# Nanobody substitutions against a DUF3368 domain-containing protein

The target was the DUF3368 domain-containing protein from Halochromatium glycolicum.

Target sequence: MRRDAIVANTGPLIALDGIGQLGLLVRLFDRVLVPKTVAEELTAKQDSQATRLPNELVTVGPTTALDPLLTEMLDPGEAGVIHTALAERLLQVLIDERKGRKLARLYGLQVFGTARLLVEAKRGGLLASVTQSMEAMRSNGYWIDDKILDWAATVAGERT

Starting nanobody, numbered sequentially rather than by an antibody scheme: QVQLQESGGGLVQPGGSLRLSCAASGSSISISIVGWYRQAPGKQREPVAISFLGGETIYAEPVKGRFTISRDNAQNKVYLQMNSLKPEDTAVYYCWLLDLVLYVDSWGQGTQVTVSS

The two are predicted to dock like this:
Amino acid sequence: MRRDAIVANTGPLIALDGIGQLGLLVRLFDRVLVPKTVAEELTAKQDSQATRLPNELVTVGPTTALDPLLTEMLDPGEAGVIHTALAERLLQVLIDERKGRKLARLYGLQVFGTARLLVEAKRGGLLASVTQSMEAMRSNGYWIDDKILDWAATVAGERT
Amino acid sequence: QVQLQESGGGLVQPGGSLRLSCAASGSSISISIVGWYRQAPGKQREPVAISFLGGETIYAEPVKGRFTISRDNAQNKVYLQMNSLKPEDTAVYYCWLLDLVLYVDSWGQGTQVTVSS
Repeated sequence: MRRDAIVANTGPLIALDGIGQLGLLVRLFDRVLVPKTVAEELTAKQDSQATRLPNELVTVGPTTALDPLLTEMLDPGEAGVIHTALAERLLQVLIDERKGRKLARLYGLQVFGTARLLVEAKRGGLLASVTQSMEAMRSNGYWIDDKILDWAATVAGERT
Repeated sequence: QVQLQESGGGLVQPGGSLRLSCAASGSSISISIVGWYRQAPGKQREPVAISFLGGETIYAEPVKGRFTISRDNAQNKVYLQMNSLKPEDTAVYYCWLLDLVLYVDSWGQGTQVTVSS
């Protein structure tokens, strides 16, 4: 059984696309929402390599103006993720940035990072190696703290 | 239904103080994020102060050090202490509540604060 729904930020989408694993999201979640602000950031960041979102990832425009507190404190993508989750009554967000994760938790949201997503994918039989995936992301230039890699390797059973 | 009723607004001279009060019914503030927003004529509603569960607070930059948000969970009330008031603080102030069990937000009707010589 897949998890219900998740609202995804720019960074994790780029990281997953860079290793050919955007499909994990639709296999792990019934609904994957991409705020318009995130879709705009993806378009702006693709000068050298295009990211094309699968049709199963639903782009969502806000029905209300973004909360100025969120836009003052966060990048537009992260603000859009939190706003969309609250507006759609969804509990789960995919955010890797520390400040965005902290604020999402303060709003009572369940926060996934890319590392946790990969661990859940391996536990579900959808991914052979978390550490290989994360190293591939690093090779693509995605920043992953050594402590996060060590944590993921441990909980995925890929270290001694 | 959640209802929020603000009080405590009024006319005050620059440098003065006001304390706004917001009485909540239909939801408990102890399970809610609560806050204050304001809207000056011709401007968008903007956040002033937000109180999260667990004691974290966030203040808009123009009011830091002058305004203090607080709660009384037993009375189900939210307060905004506004000190060192400036003419640019003139606005309608709205109480805001997000119920974290139901994920439904609610707004009060607003209370006018006017800072003028």

All structures and binding changes described here were predicted by computation, not observed in experiments.

## Round 1: L102→E, Y103→V and V104→W

With L102→E, Y103→V and V104→W in CDR3, the binder was predicted to hold the target less firmly than the starting design did. Binder Y103 had rested against target L91 and hydrogen bonded with target R89 and G108, while its two neighbours only grazed R89. The variant could not be placed reliably. Losing the tyrosine's reach may have contributed, but no substitution was tested alone.

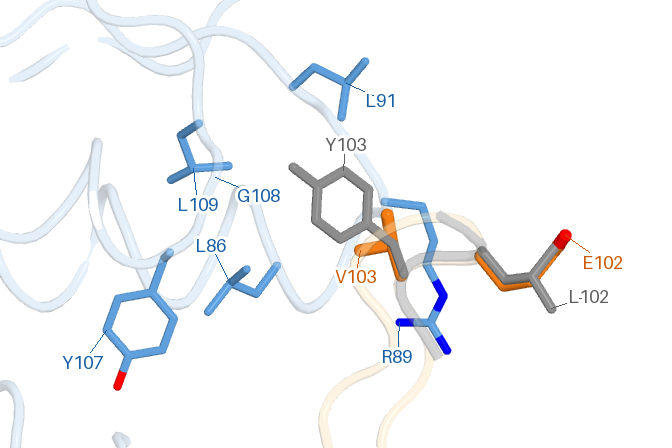
Y103→V and L102→E laid onto the earlier pose near target R89, L91 and G108, with old side chains gray, new ones orange and target residues blue. Here and below, any dashes link polar atoms that lie close in one sampled model; only those that persist from model to model count as bonds in the text.

## Round 2: V104→Y

Predicted binding after V104→Y was about the same. The larger CDR3 side chain lay against target R89, which valine had only brushed, and binder Y103 gained a hydrogen bond to the backbone of target Y107. These contacts brought no clear benefit, so the starting design was retained.

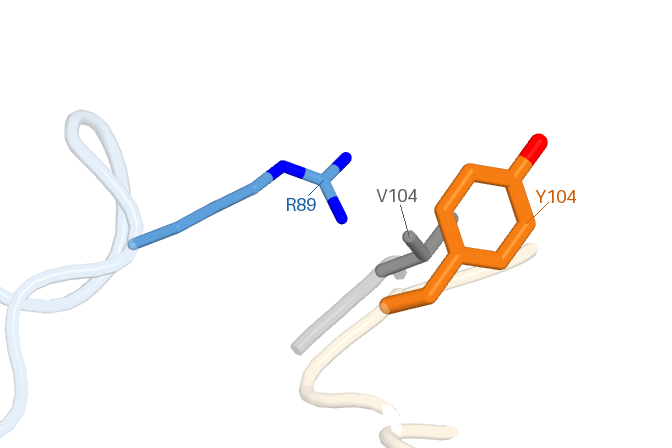
V104→Y beside target R89.

## Round 3: L100→I and Y103→L

Benchmarked against the best design so far, the variant with L100→I and Y103→L ranked about equally for predicted binding and was not kept. Either side chain at CDR3 position 100 only skimmed target Y107. Leucine at binder position 103 gave up the tyrosine's hydrogen bonds but nestled against target R89, L91 and L109, and binder V104 settled against R89. The added packing may have offset the lost bonds.

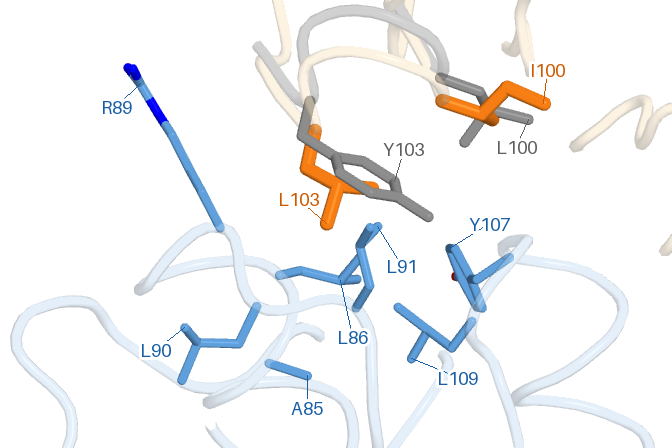
Y103→L and L100→I with target R89, L91, Y107 and L109.

## Round 4: L98→T and Y103→F

With L98→T and Y103→F in CDR3, the binder was expected to hold the target far less firmly. Binder L98 had leaned on target Y107, and Y103 had hydrogen bonded to the backbone of target G108. No dependable pose emerged for the variant. Since round 3 had tolerated losing the tyrosine, the smaller, more polar threonine at 98 was the likelier cause, though it was not isolated.

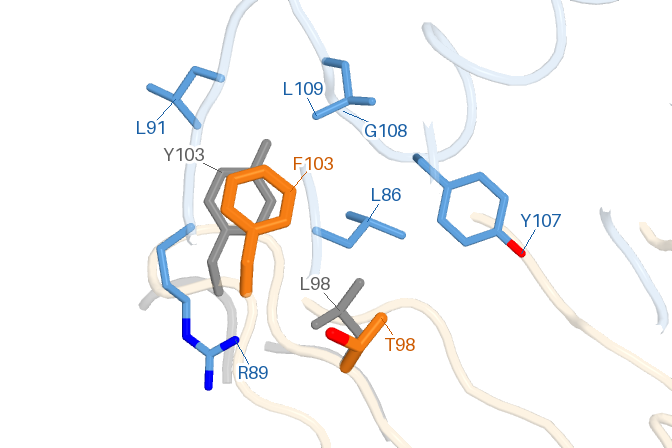
Y103→F and L98→T laid onto the earlier pose near target L91, Y107 and G108.

## Round 5: F52→I

Modelled binding after F52→I was far weaker. In CDR2, the phenylalanine ring had covered a hydrophobic helical patch formed by target L103, L106 and Y107. The isoleucine variant could not be positioned with confidence. Hydrophobicity alone was apparently insufficient here, and the patch probably suited a broad, flat ring better than a branched chain.

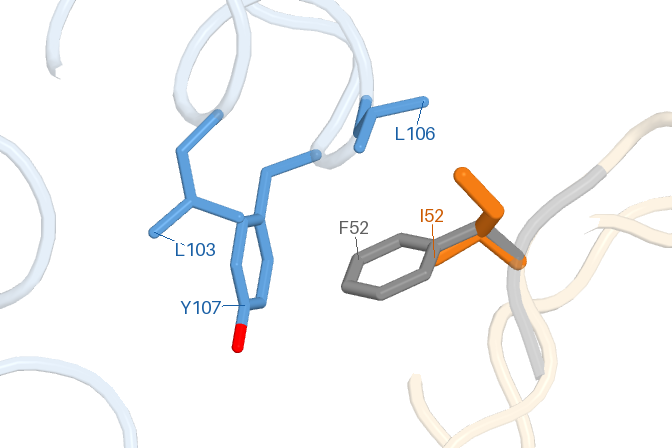
F52→I laid onto the earlier pose against target L103, L106 and Y107.

## Round 6: F52→E and Y103→W

Against the best design so far, the variant with F52→E and Y103→W ranked far lower for predicted binding. Its pose was uncertain. Glutamate put a charge where binder F52 had met target L103, L106 and Y107. Given round 5, losing that ring could have explained the drop, leaving the effect of tryptophan in CDR3 unknown.

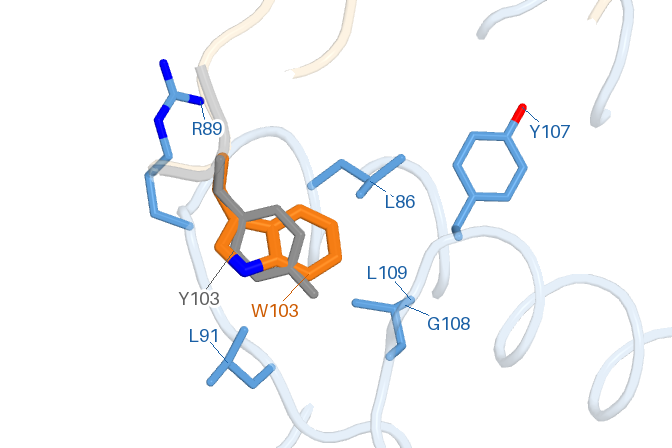
Y103→W laid onto the earlier pose near target R89, L91 and G108.

## Round 7: Y103→R

With Y103→R, the binder was predicted to hold the target more firmly, and this became the best design so far. Arginine kept the contact with target L91, as its long hydrocarbon stem would allow, but lacked the tyrosine's hydrogen bonds to target R89 and G108. The contacts did not explain the gain.

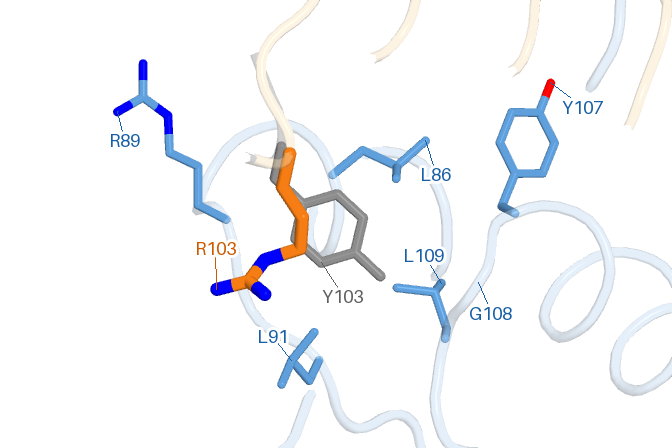
Y103→R with target R89, L91 and G108.

## Round 8: I50→V and W96→F

Computed binding after I50→V and W96→F was stronger, and both were carried forward. In CDR2, I50 had by now only a slight contact with target L69, whereas valine sat snugly against it. CDR3 position 96 exchanged a glancing contact with target Y107 for one with target D67.

Binder Y37, F52 and L98 gained contacts with target P68, L69 and L86 respectively, while binder R103 left target L91. The smaller side chains may have let the hydrophobic surfaces fit more closely, but their separate contributions were unknown.

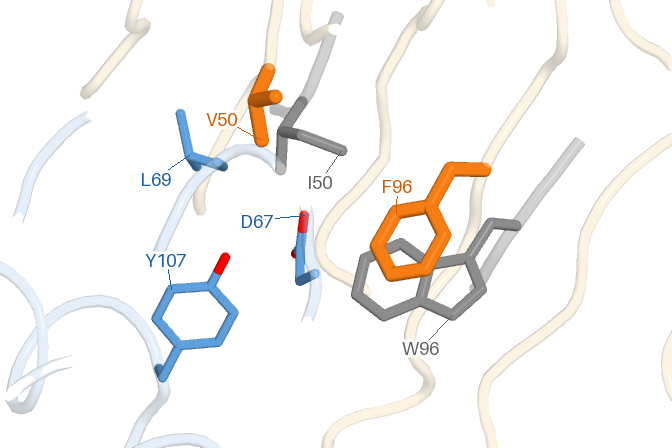
I50→V and W96→F with target D67, L69 and Y107.

## Round 9: I31→T, F96→Y and L102→D

Benchmarked against the best design so far, the variant with I31→T, F96→Y and L102→D ranked higher for predicted binding, and all three were kept. Their own contacts hardly changed: CDR1 position 31 had no lasting partner, position 96 still grazed target D67, and position 102 retained a backbone hydrogen bond to target R89.

Nearby, binder R103 gained a hydrogen bond to the backbone of target A85. That bond, or attraction between the new aspartate and the positive R89, may have helped, but no single substitution could be credited.

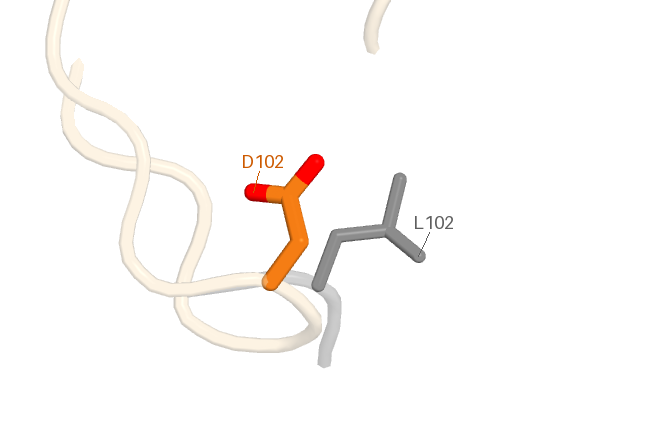
L102→D, with no target residue close enough to be drawn.

## Round 10: E56→D

With E56→D in CDR2, the binder was predicted to hold the target about as firmly, and glutamate stayed. The shorter aspartate still touched target L106 but lost the salt bridge to target K102. That bridge seemed dispensable, at least while the position remained acidic.

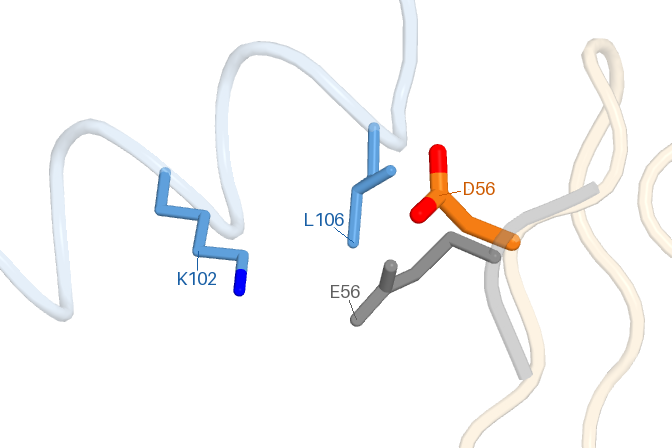
E56→D with target K102 and L106.

## Round 11: V104→F

Predicted binding after V104→F was essentially unchanged, so valine was retained. Phenylalanine made fuller contact with target R89, just as tyrosine had in round 2. Covering more of this loop arginine with a ring again appeared to add little.

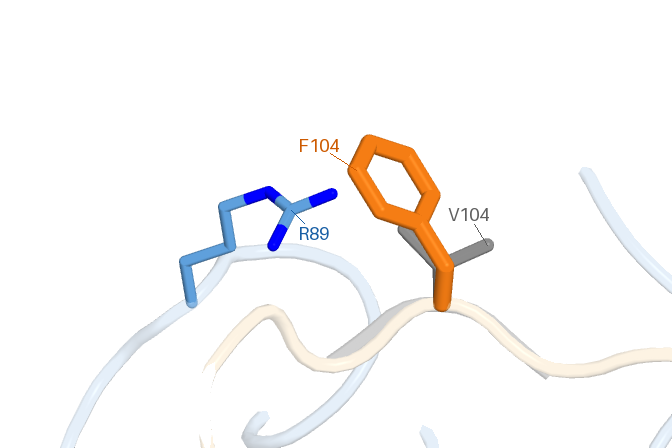
V104→F beside target R89.

## Round 12: V101→R

Compared with the best design so far, the V101→R variant ranked about equally for modelled binding and was not adopted. Neither side chain at this CDR3 position made a persistent contact with the target, which probably explained why added length and charge mattered so little.

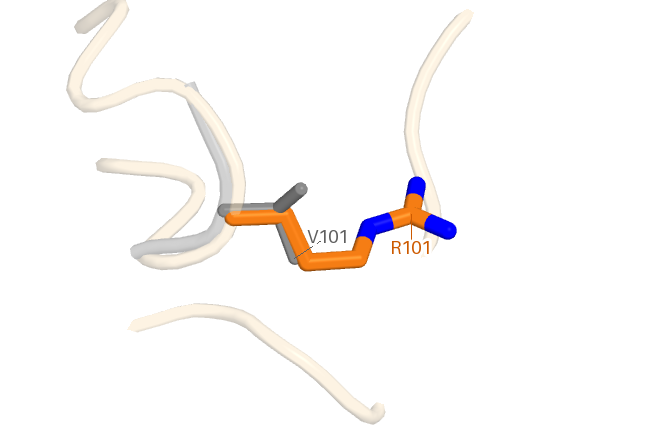
V101→R, with no target residue near enough to appear.

## Round 13: V50→A, E56→V and I58→N

With V50→A, E56→V and I58→N in CDR2, the binder was expected to hold the target far less firmly. The three positions still met target L69, L106 and M73 respectively, but the salt bridge to target K102 disappeared. Binder Y37 lost its packing against target D67, and binder R103 its bond to target A85, although binder L100 gained contact with target Y107.

Alanine offered less hydrophobic surface, and asparagine set a polar amide against methionine. Either could have loosened the fit, as could losing the charge at 56.

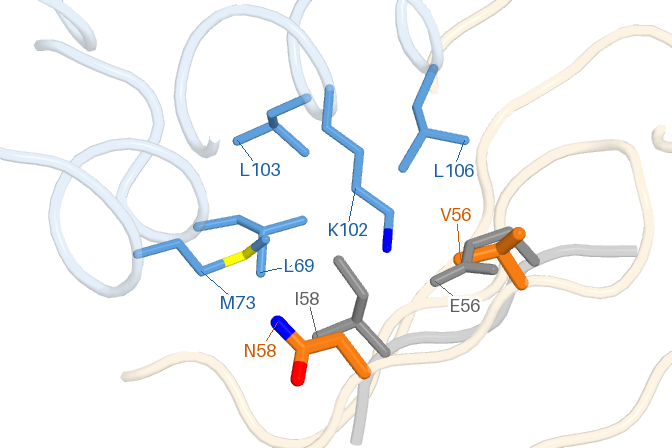
I58→N and E56→V with target M73, K102 and L106.

## Round 14: I33→Q

Computed binding after I33→Q in CDR1 was about the same, and isoleucine stayed. Glutamine preserved the packing against target Y107 and added a hydrogen bond to it. An amide must give up bonds to water on entering an interface, which may have cancelled the benefit.

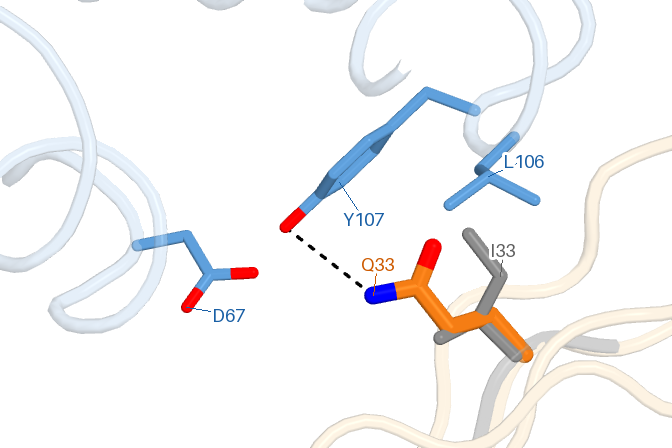
I33→Q with target D67, L106 and Y107.

## Round 15: I58→L, Y96→W and V104→T

Benchmarked against the best design so far, the variant with I58→L, Y96→W and V104→T ranked far lower for predicted binding. Binder L58 left target M73 and only brushed target L69 and L103. Binder W96 grazed target Y107 instead of D67, while T104 lay against target R89.

Binder F52 also lost target L69, and binder R103 traded its contacts with target A85 and L86 for a hydrogen bond to the backbone of target Y107. Restoring tryptophan may have undone part of the fit gained in round 8, but the changed branching at 58 was also a plausible cause.

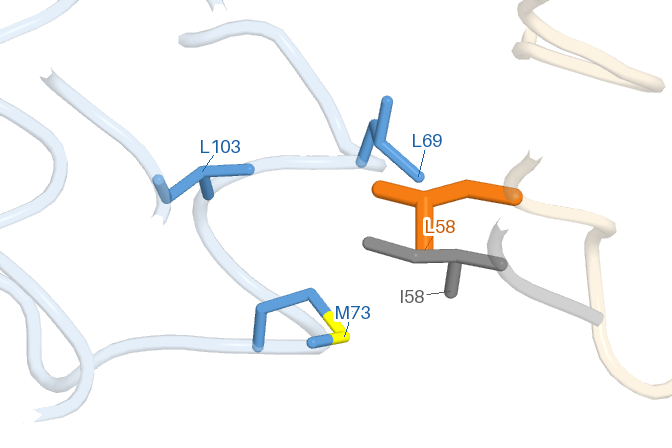
I58→L with target L69, M73 and L103.

## Round 16: F52→P

With F52→P, the binder was predicted to hold the target far less firmly. The ring had spanned target L69, L106 and Y107, and without it no reliable complex was obtained. Proline may also have distorted the CDR2 backbone, but loss of the aromatic surface was the feature shared with rounds 5 and 6.

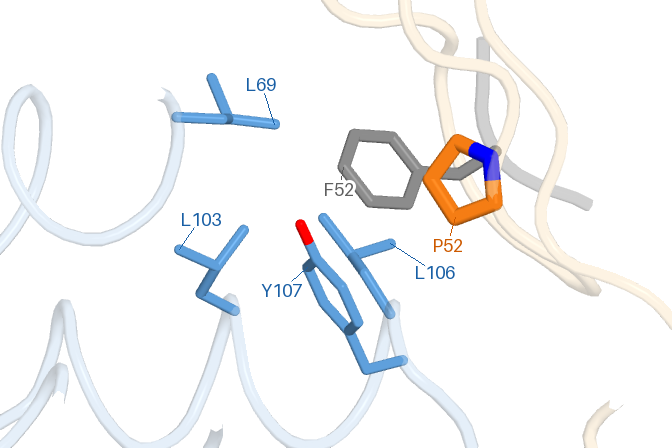
F52→P laid onto the earlier pose near target L69, L106 and Y107.

## Round 17: I33→V, E56→I and R103→F

Modelled binding after I33→V, E56→I and R103→F was far weaker, and the binder adopted a different pose. Binder R103 had hydrogen bonded to the backbone of target A85 and L90 and rested against target L86 and R89. Phenylalanine instead lay among target M73, K99, K102 and L103, with backbone hydrogen bonds to target R98 and K102.

Binder positions 33 and 56 lost their former partners and only skimmed target L106 and D67 respectively. The phenylalanine's many new contacts apparently did not compensate for leaving the original arrangement.

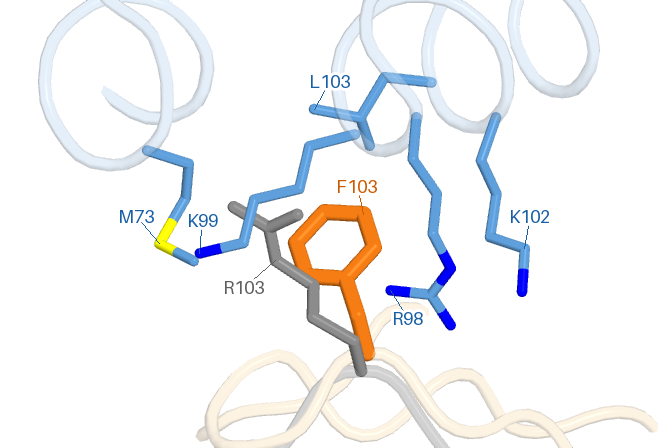
R103→F with the old binder laid onto the new pose, near target M73, R98, K99, K102 and L103.

## Round 18: V50→F, I58→M and R103→I

Against the best design so far, the variant with V50→F, I58→M and R103→I ranked far lower for predicted binding. It could not be placed with confidence. Phenylalanine may have crowded target L69, flexible methionine may have fitted target M73 less well, and isoleucine had no side-chain donors for the backbone of target A85 and L90. These effects could not be separated.

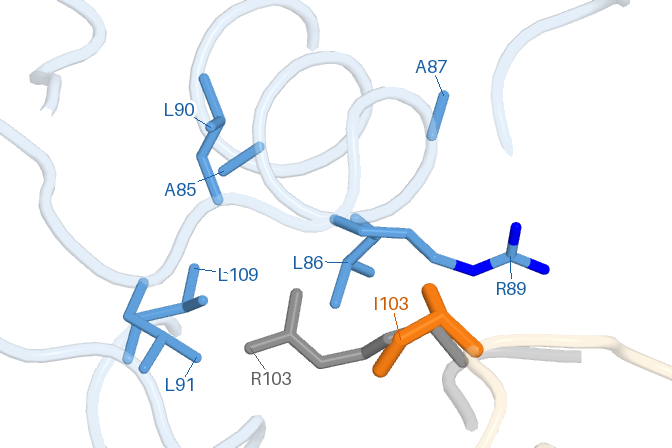
R103→I with target A85, L86, R89 and L90.

## The final design

The best design overall came from round 9 and ranked far above the start for predicted binding, with a confidently modelled interface. It carried I31→T, I50→V, W96→Y (by way of phenylalanine), L102→D and Y103→R.

Final sequence: QVQLQESGGGLVQPGGSLRLSCAASGSSISTSIVGWYRQAPGKQREPVAVSFLGGETIYAEPVKGRFTISRDNAQNKVYLQMNSLKPEDTAVYYCYLLDLVDRVDSWGQGTQVTVSS

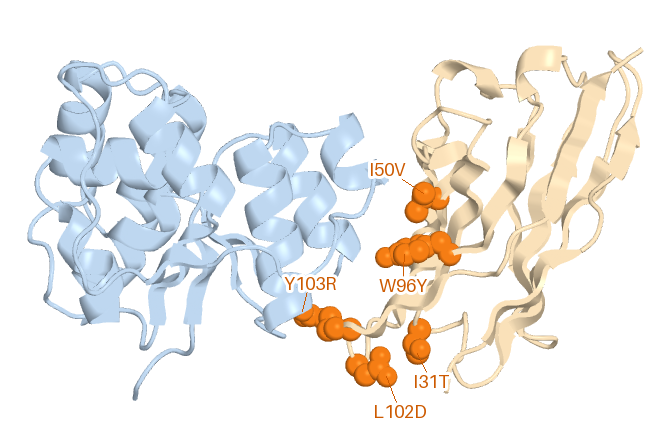
The whole final complex, with the target pale blue, the binder pale orange and side chains that differ from the start as orange spheres.

## What this target wants from a binder

The predictions favored hydrophobic cover for the target's helices. The clearest requirement was the ring of binder F52 over target L69, L106 and Y107. Around it, the best design placed a compact valine at 50 against target L69, isoleucine at 58 against target M73, and leucine at 98 against target L86 and Y107. Binder framework residues Y37 and P47, which were never varied, covered target P68 and L69, and Y37 hydrogen bonded to target D67.

In CDR3, the predictions favored arginine over tyrosine at 103, where it ultimately bonded to the backbone of target A85 and L90. A ring smaller than tryptophan at 96 and aspartate at 102 were favored only as parts of combined substitutions. Binder position 33 accepted isoleucine or glutamine, and 56 either acid, while arginine at 101 and phenylalanine or tyrosine at 104 brought no clear predicted gain.

Above all, the predictions argued against replacing F52. They also disfavored combinations that made 58 or 98 polar, put alanine or phenylalanine at 50, removed the acid at 56, made R103 hydrophobic, or paired leucine at 58 with tryptophan at 96.